Mutational analysis of a nanobody designed against the sulfur carrier protein ThiS

The nanobody covered a surface of bacterial ThiS where hydrophobic strand residues lay beside a loop bearing both glutamates and nonpolar side chains. Further glutamates on the strands and part of the C-terminal tail completed the site. All structures and outcomes described here were predicted by computation, and none was measured in an experiment.

Target sequence: MSAFFERMRVRYGQQEYEFSERMRVRALLEKLNVLPETVVVVRNEEIVTEDDWLDVEDEVELIRVVSGGFVGV

Starting nanobody sequence: QVQLVESGGGLVQAGGTLKLSCAASGSISVFIVMAWYRQAPGKQRELVASITIVDRTRYADSVKGRFTISKDNAENTLYLRMNSLKPEDTAVYYCKAQNFLRGPIYYYWGQGTQVTVSS

Predicted starting complex, target first:
């Protein structure tokens, strides 16, 4: 049985990343070279914005949006 | 102005199966996250299962392997199939849907459906 780590887990399509420190959504997007208008960020099954905090142990997913930065159109 | 209406709850014996439905009054293909929550008497509402617009699912540990979330965009309906039910699953089950339009985050709640599991 694997030990659980205190890590933020990030999924973007088929890519997966892990981080060991808290950061704002905007900082995560900078680290991944992702333009904020191209994704919606889901933290622990809730939509969050670029000013929200992401903490260790959070499950994060970036979902690519259509042109113009809107989702679901 | 989407309304969510849950159905399919009821009384069932332990070990039984129920299938909950959440019918939307509009298209569900636009929601980024849809989810089932539950609330037992005297407890906080907790996430049970979720599904995203890219069909990634997630489950609470207490229900993994027993519950399955799914959606049917053509019928605008979210489902929760519950197998091997336990008395601890007794709760009101709520449907939640979230969309992100430029500006505020929009989300909607259903009114809930009661699930009671007898021993």
């Amino acid at each position: 049985m694997s030990a659980f780590f205190e890590r933020m887990r990030v999924r973007y399509g088929q890519q997966e990343y892990e981080f060991s420190e808290r950061m704002r959504v905007r900082a995560l997007l900078e680290k991944l070279n992702v333009l904020p208008e191209t994704v919606v960020v889901v933290r622990n099954e809730e939509i969050v914005t670029e000013d929200d905090w992401l903490d260790v142990e959070d499950e994060v997913e970036l979902i690519r949006v259509v042109s113009g930065g809107f989702v679901g159109v | 102005q989407v309304q969510l209406v849950e159905s399919g709850g009821g009384l069932v014996q332990a070990g039984g199966t129920l299938k909950l439905s959440c019918a939307a009054s509009g298209s569900i293909s636009v929601f980024i996250v849809m989810a089932w929550y539950r609330q037992a008497p005297g407890k906080q509402r907790e996430l049970v299962a979720s599904i995203t617009i890219v069909d990634r699912t997630r489950y609470a540990d207490s229900v993994k392997g027993r519950f399955t979330i799914s959606k049917d965009n053509a019928e605008n309906t979210l489902y929760l199939r519950m197998n091997s039910l336990k008395p601890e699953d007794t709760a009101v089950y709520y449907c939640k849907a979230q969309n992100f339009l430029r500006g505020p985050i929009y989300y909607y709640w259903g009114q809930g459906t009661q699930v009671t599991v007898s021993s």

Residues were numbered sequentially along each chain, not by an antibody scheme, and all mutations were in the binder. In the starting model, binder I32, V33, I53, V54, F100 and I105 covered a hydrophobic patch formed by target V40, V42, I47 and I63. Binder R56, R58 and K96 formed salt bridges to the acidic group of target E45, E46, E59 and E61, while binder S50 and Q98 made hydrogen bonds to the loop. This design was the initial running best.

The double mutant I32L/S50D ranked far lower than the starting design and was dropped. I32 in CDR1 had rested against target V40, I47 and V71, and S50 in CDR2 had hydrogen-bonded to target E45. The mutant could not be placed reliably on the target. An aspartate beside that glutamate would probably be repelled, although the effects of the two mutations were not separated.

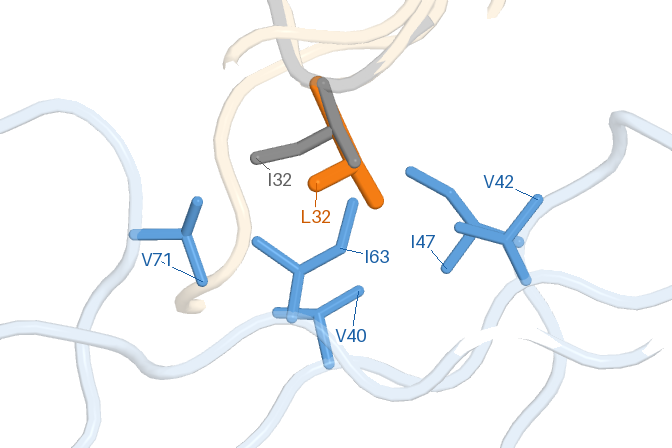
I32L is overlaid on the earlier design's pose near target V40, I47 and V71, with the old side chain gray, the new one orange and target residues blue. Here and below, any dashes link polar atoms that lie close in one sampled model; the text goes by what most predictions agree on, which may be fewer bonds.

I105V, in CDR3, left predicted binding essentially unchanged and was not kept. Valine lay against target I47 as isoleucine had, suggesting that a slightly smaller branched side chain was enough for this contact.

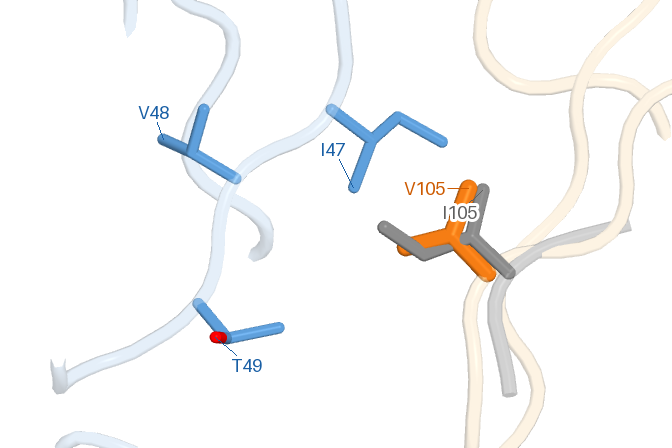
I105V is shown with target I47, V48 and T49.

Y107R ranked higher and became the running best. The tyrosine at this CDR3 position had made no stable contact with the target, whereas arginine formed a salt bridge with target E46 and a hydrogen bond to the backbone of target I47. Binder I105 also gained contact with target V48. A long, positive side chain appeared well suited to reaching the acidic loop and engaging its main chain.

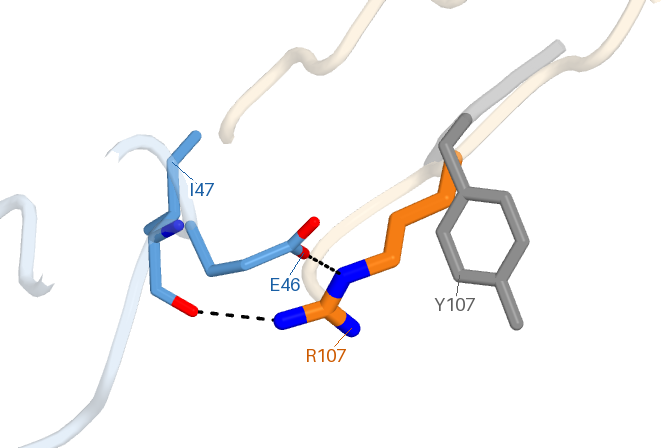
Y107R is shown beside target E46 and I47.

With Q98Y, predicted binding was greatly reduced, and the Y107R design remained the running best. Q98 in CDR3 had hydrogen-bonded to the backbone of target E45 and I47 while fitting against target E46 and I47. No dependable binding mode emerged for the mutant. A rigid aromatic ring probably could not reproduce the bonding geometry of the glutamine amide.

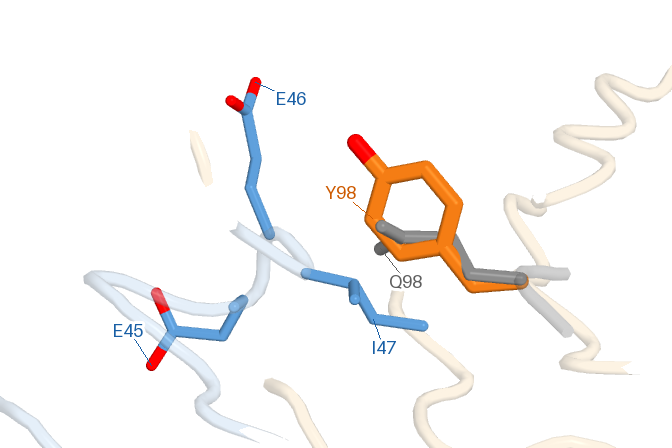
Q98Y is shown with target E45, E46 and I47.

Q98R ranked far lower as well and was discarded. The position of the mutant on the target was uncertain, so no new contacts could be assigned. Although arginine complemented the charge of target E45 and E46, the result suggested that a close fit to the loop backbone mattered more here than charge.

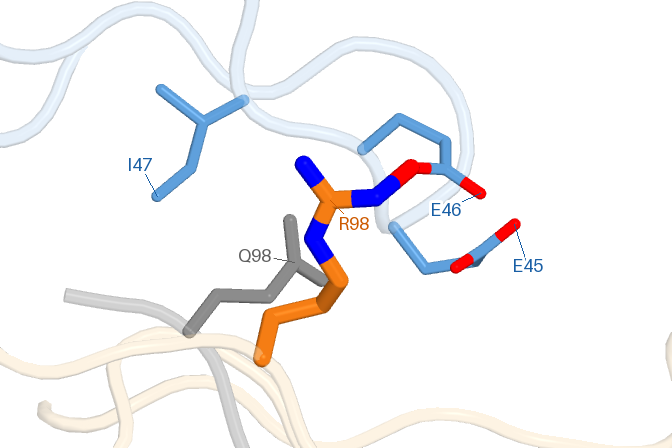
Q98R is drawn alongside target E45, E46 and I47.

The CDR1 mutant V30I ranked about level with the running best and was not carried forward. V30 had only grazed target F70, and isoleucine made no persistent contact, as might be expected at the edge of the interface.

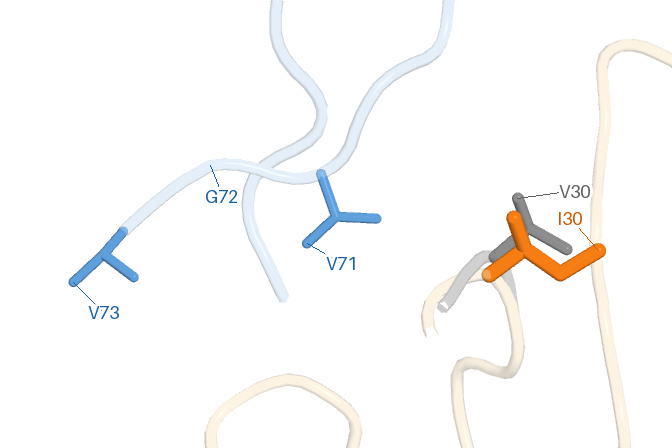
V30I is shown with target V71, G72 and V73.

I32Y made little difference to predicted binding, and isoleucine was retained. In the running best, I32 touched target V40, I47 and F70. Tyrosine kept the V40 contact, exchanged the others for target I63 and V66, and hydrogen-bonded to the V66 backbone. The new interactions may have roughly offset those that were lost.

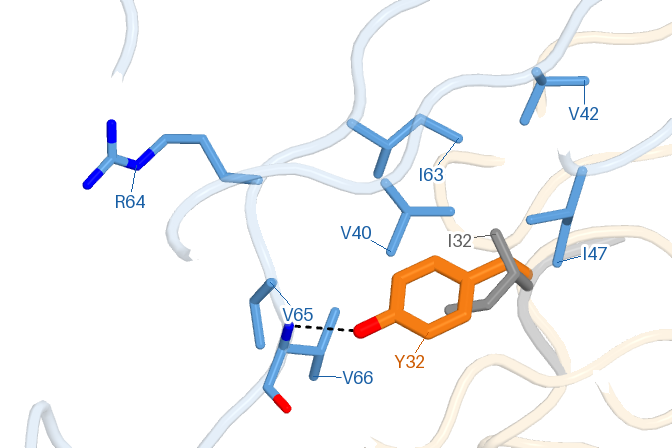
I32Y is shown among target V40, I47, I63 and V66.

Combining S50D with K96R sharply reduced predicted binding, and neither mutation was kept. Binder S50 had hydrogen-bonded to target E45, and K96 in CDR3 had formed a salt bridge with target E46. The mutant had no well-defined placement. Both mutants containing S50D had now fared poorly, consistent with repulsion from target E45, but a contribution from K96R could not be excluded.

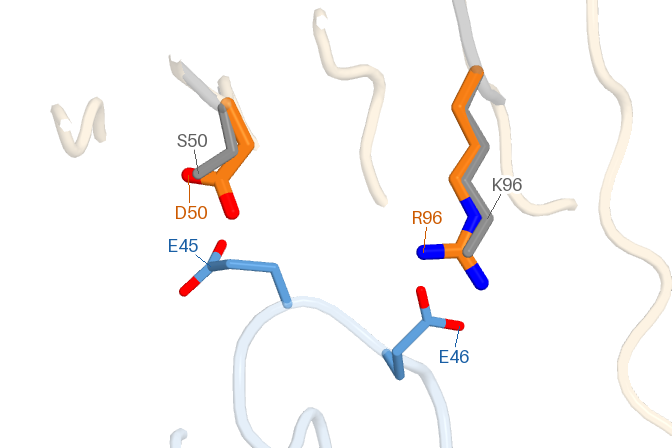
S50D and K96R are overlaid on the earlier design's pose beside target E45 and E46.

R107E ranked far lower, so arginine stayed. In place of the salt bridge to target E46 and the hydrogen bond to the target I47 backbone, glutamate put a negative charge close to E46. Binder Q98 also lost its bond to the target E45 backbone, and binder I105 lost contact with target V48. Repulsion at this position thus seemed to loosen neighboring contacts along the loop.

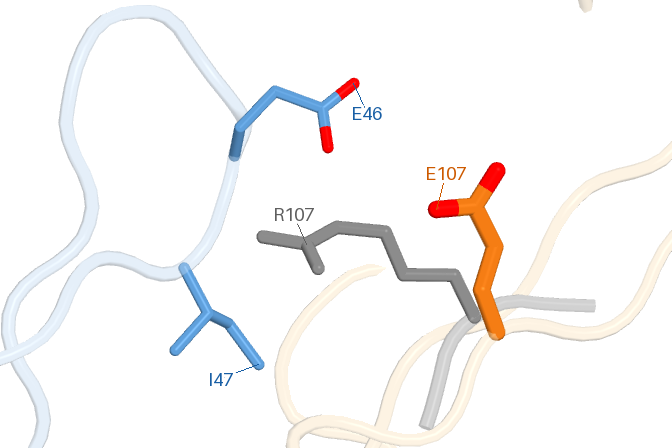
R107E is shown beside target E46 and I47.

For I32F/R58Q, predicted binding was much reduced, and the pair was set aside. Binder I32 had contacted target V40, I47 and F70. R58 in CDR2 had formed salt bridges with target E45 and E59, though it also sat near the positive target R11. The mutant complex could not be modelled with confidence. Loss of the positive charge was a plausible cause, since position 32 had accepted an aromatic tyrosine, but neither mutation was tested alone.

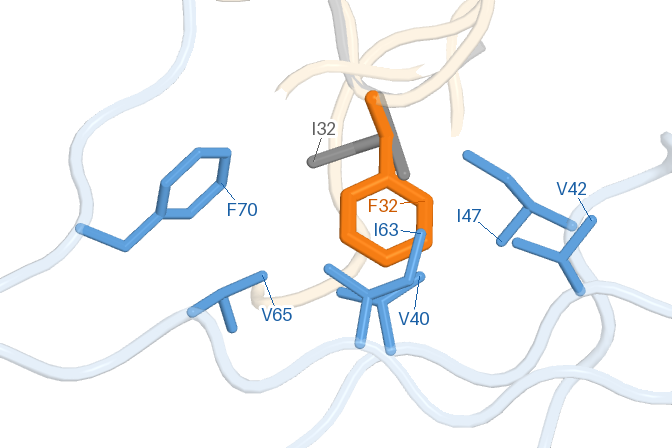
I32F is overlaid on the earlier design's pose near target V40, I47 and F70.

Q98R together with N99G ranked far below the running best and was discarded. N99 in CDR3 had made only glancing contact with target I47, whereas binder Q98 had been bonded to the loop backbone. As with Q98R alone, no reliable arrangement was found, so any flexibility added by glycine evidently did not compensate.

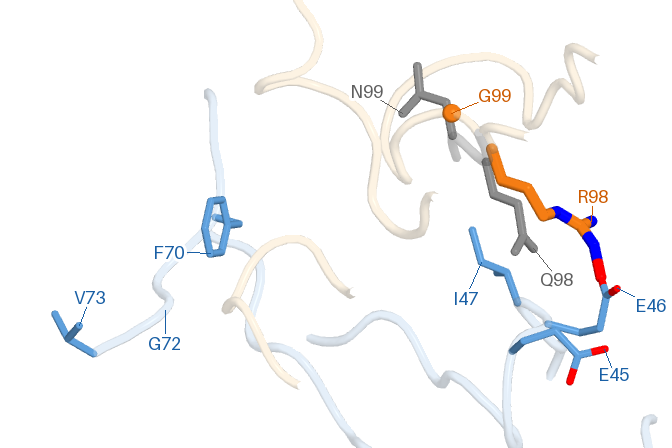
Q98R and N99G are shown with target E45, E46, I47 and F70.

Predicted binding was about the same with L101I, which was not adopted. Leucine at this CDR3 position had no lasting contact with the target, and isoleucine merely brushed target F70, apparently too lightly to matter.

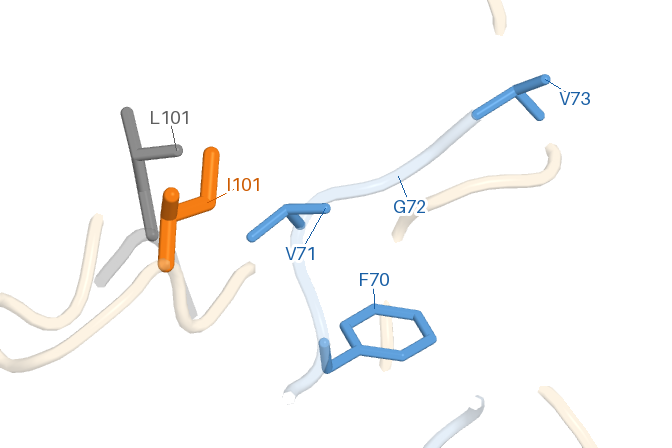
L101I is shown with target F70, V71, G72 and V73.

I105Y ranked far lower and was rejected. Isoleucine had lain along target I47, V48 and T49, while tyrosine contacted I47 and T49 but not V48. Given the earlier tolerance of valine, this site seemed to prefer a compact aliphatic group to a large ring, although the modest change in contacts did not fully explain the size of the drop.

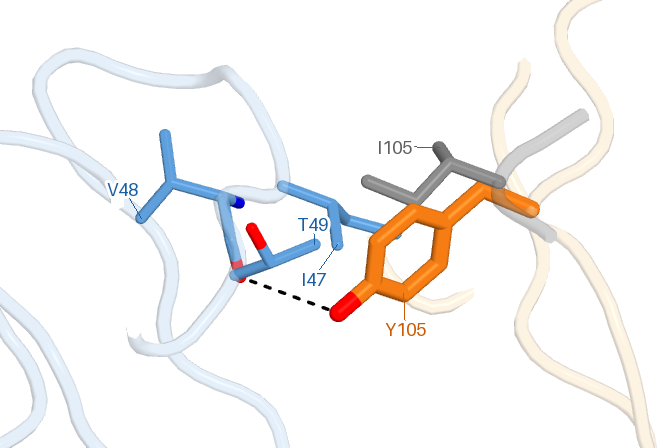
I105Y is drawn alongside target I47, V48 and T49.

The I32V/K96N mutant held roughly the same rank, leaving the running best in place. Valine kept contact with target I47 and traded target V40 and F70 for V71, while asparagine gave up the salt bridge to target E46. That glutamate also lost its hydrogen bond from binder framework residue Y37, its contact with binder Q98 and its salt bridge with binder R107. Binder V54 regained a contact with target I63 that had disappeared with Y107R. The contacts did not readily explain why these losses cost so little.

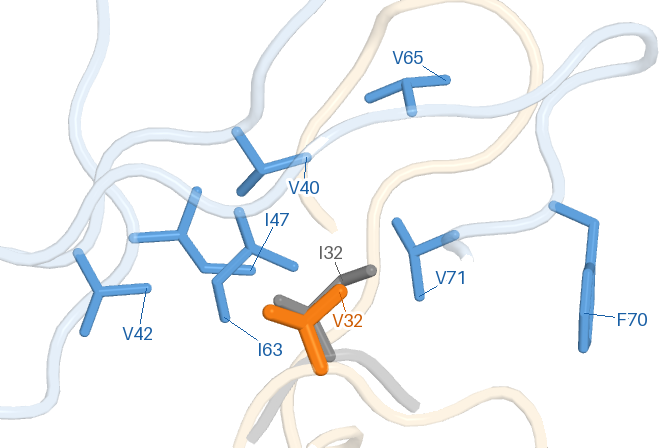
I32V is shown among target V40, I47, F70 and V71.

R58K with L101M improved predicted binding, and both joined Y107R in the running best. Lysine still lay against target E45 and formed a salt bridge with target E59. It lost the salt bridge to E45 but was no longer close to target R11. Methionine, like leucine before it, made no stable contact, and binder V54 again reached target I63. Relief of repulsion from target R11 may have helped, but the gain could not be assigned to either mutation.

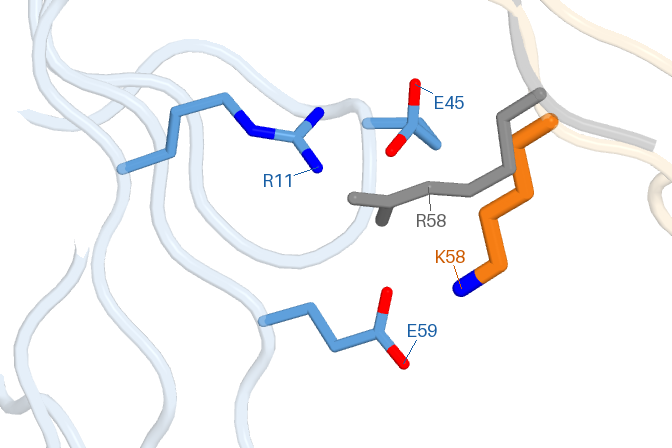
R58K is shown with target R11, E45 and E59.

I32V paired with Q98Y ranked far lower than the new running best and was dropped. The model was too uncertain to show what replaced the hydrophobic contacts of binder I32 or the hydrogen bonds from binder Q98 to the target backbone. Q98Y was the likelier cause, because it had produced a large drop alone and I32V had been tolerated alongside K96N.

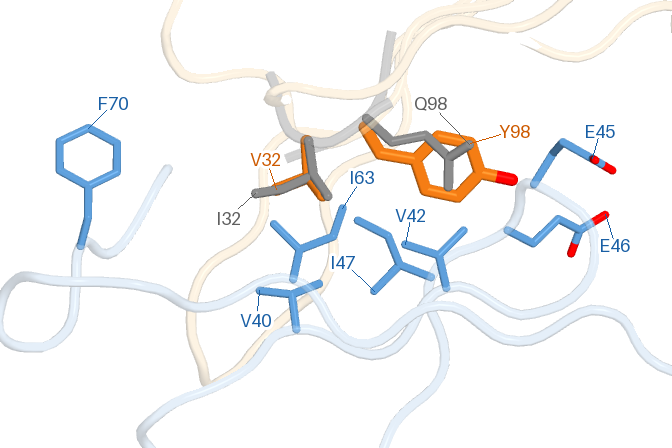
I32V and Q98Y are shown with target V40, E45, E46, I47 and F70.

V54I, in CDR2, left the ranking largely unchanged and was not retained. Both side chains rested on target I63, and the extra carbon brought no new contact partner.

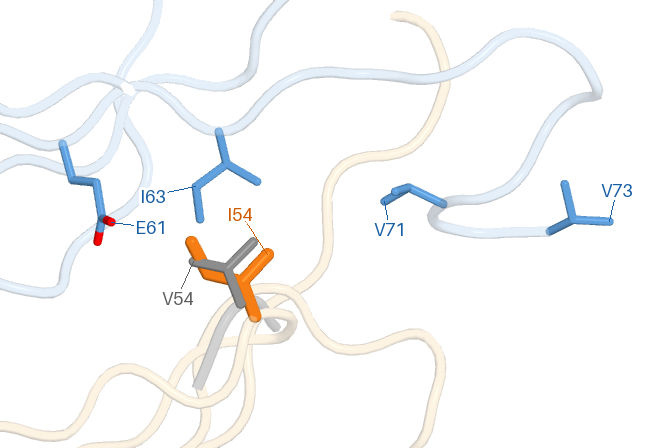
V54I is shown with target E61, I63, V71 and V73.

The CDR3 mutant P104T ranked higher and became the running best. Neither proline nor threonine contacted the target consistently. Elsewhere, binder I53 gained contact with target V71, binder I32 and I53 lost target F70, and binder V54 lost target I63. Removing the backbone constraint of proline may have let CDR3 settle more favorably, but the contacts offered no direct explanation.

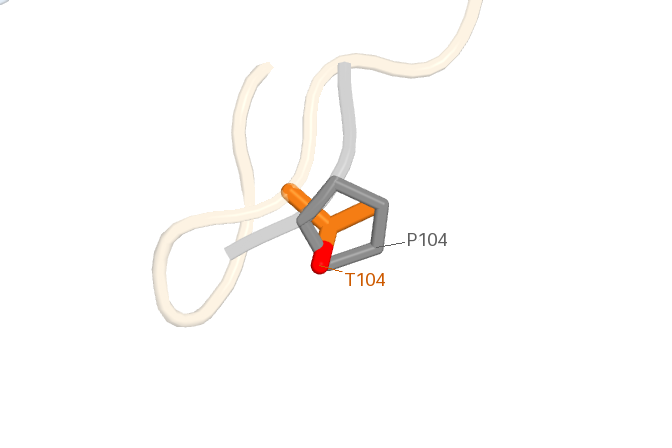
P104T is shown with no target residue near enough to be drawn.

Q98W greatly reduced predicted binding, and glutamine was kept. Whereas glutamine had bonded to the backbone of target E45 and I47, the tryptophan mutant found no convincing position on the target. Like tyrosine and arginine, tryptophan was probably too large for the site and unable to match the hydrogen bonds of the amide.

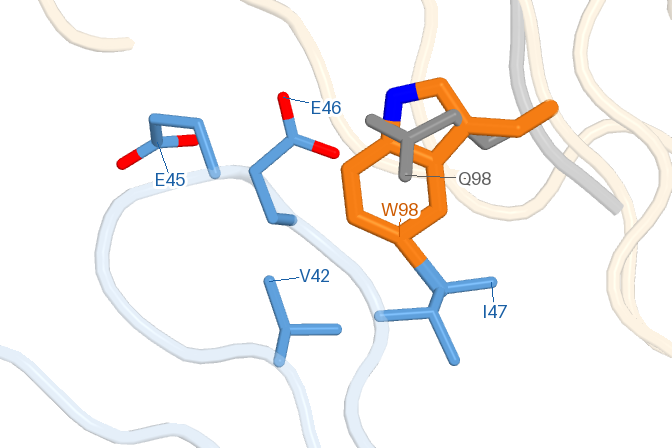
Q98W is shown with target V42, E45, E46 and I47.

The best design overall carried R58K, L101M, P104T and Y107R. It ranked far higher than the starting design, and its interface was predicted with confidence.

Final nanobody sequence: QVQLVESGGGLVQAGGTLKLSCAASGSISVFIVMAWYRQAPGKQRELVASITIVDRTKYADSVKGRFTISKDNAENTLYLRMNSLKPEDTAVYYCKAQNFMRGTIYRYWGQGTQVTVSS

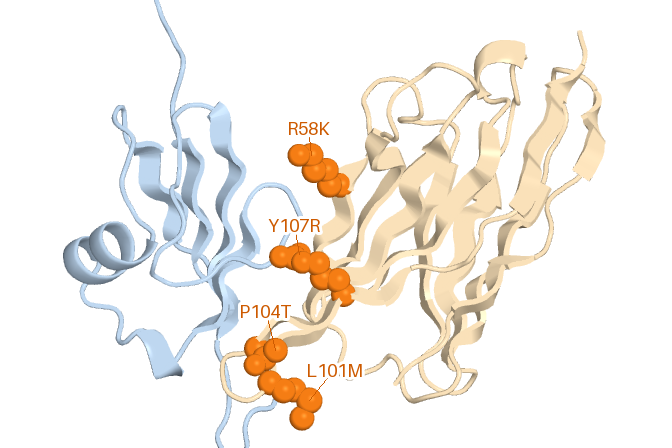
The whole final complex is shown with the target pale blue, the binder pale orange and the side chains that differ from the start as orange spheres.

Taken together, the predictions favored a binder that fitted closely to the target loop from E45 to T49. Glutamine was preferred at binder position 98, where it bonded to the loop backbone, and arginine at 107, where it reached both target E46 and the backbone. Around the target glutamates, the favored design had a small, neutral hydrogen-bonding serine at 50 and positive side chains at 56, 58 and 96. The evidence there was less direct: 50, 58 and 96 were changed only in double mutants, 56 was never varied, and loss of the charge at 96 was tolerated alongside I32V.

On the hydrophobic surface, the predictions favored a branched aliphatic residue at binder position 105 and allowed more latitude at 32 and 54, with the untested V33, I53 and F100 supplying further nonpolar contacts. Threonine was preferred to proline at 104 despite making no steady contact. The changes to avoid were larger residues at 98, tyrosine at 105, and negative charge facing the acidic loop, clearly at 107 and probably at 50.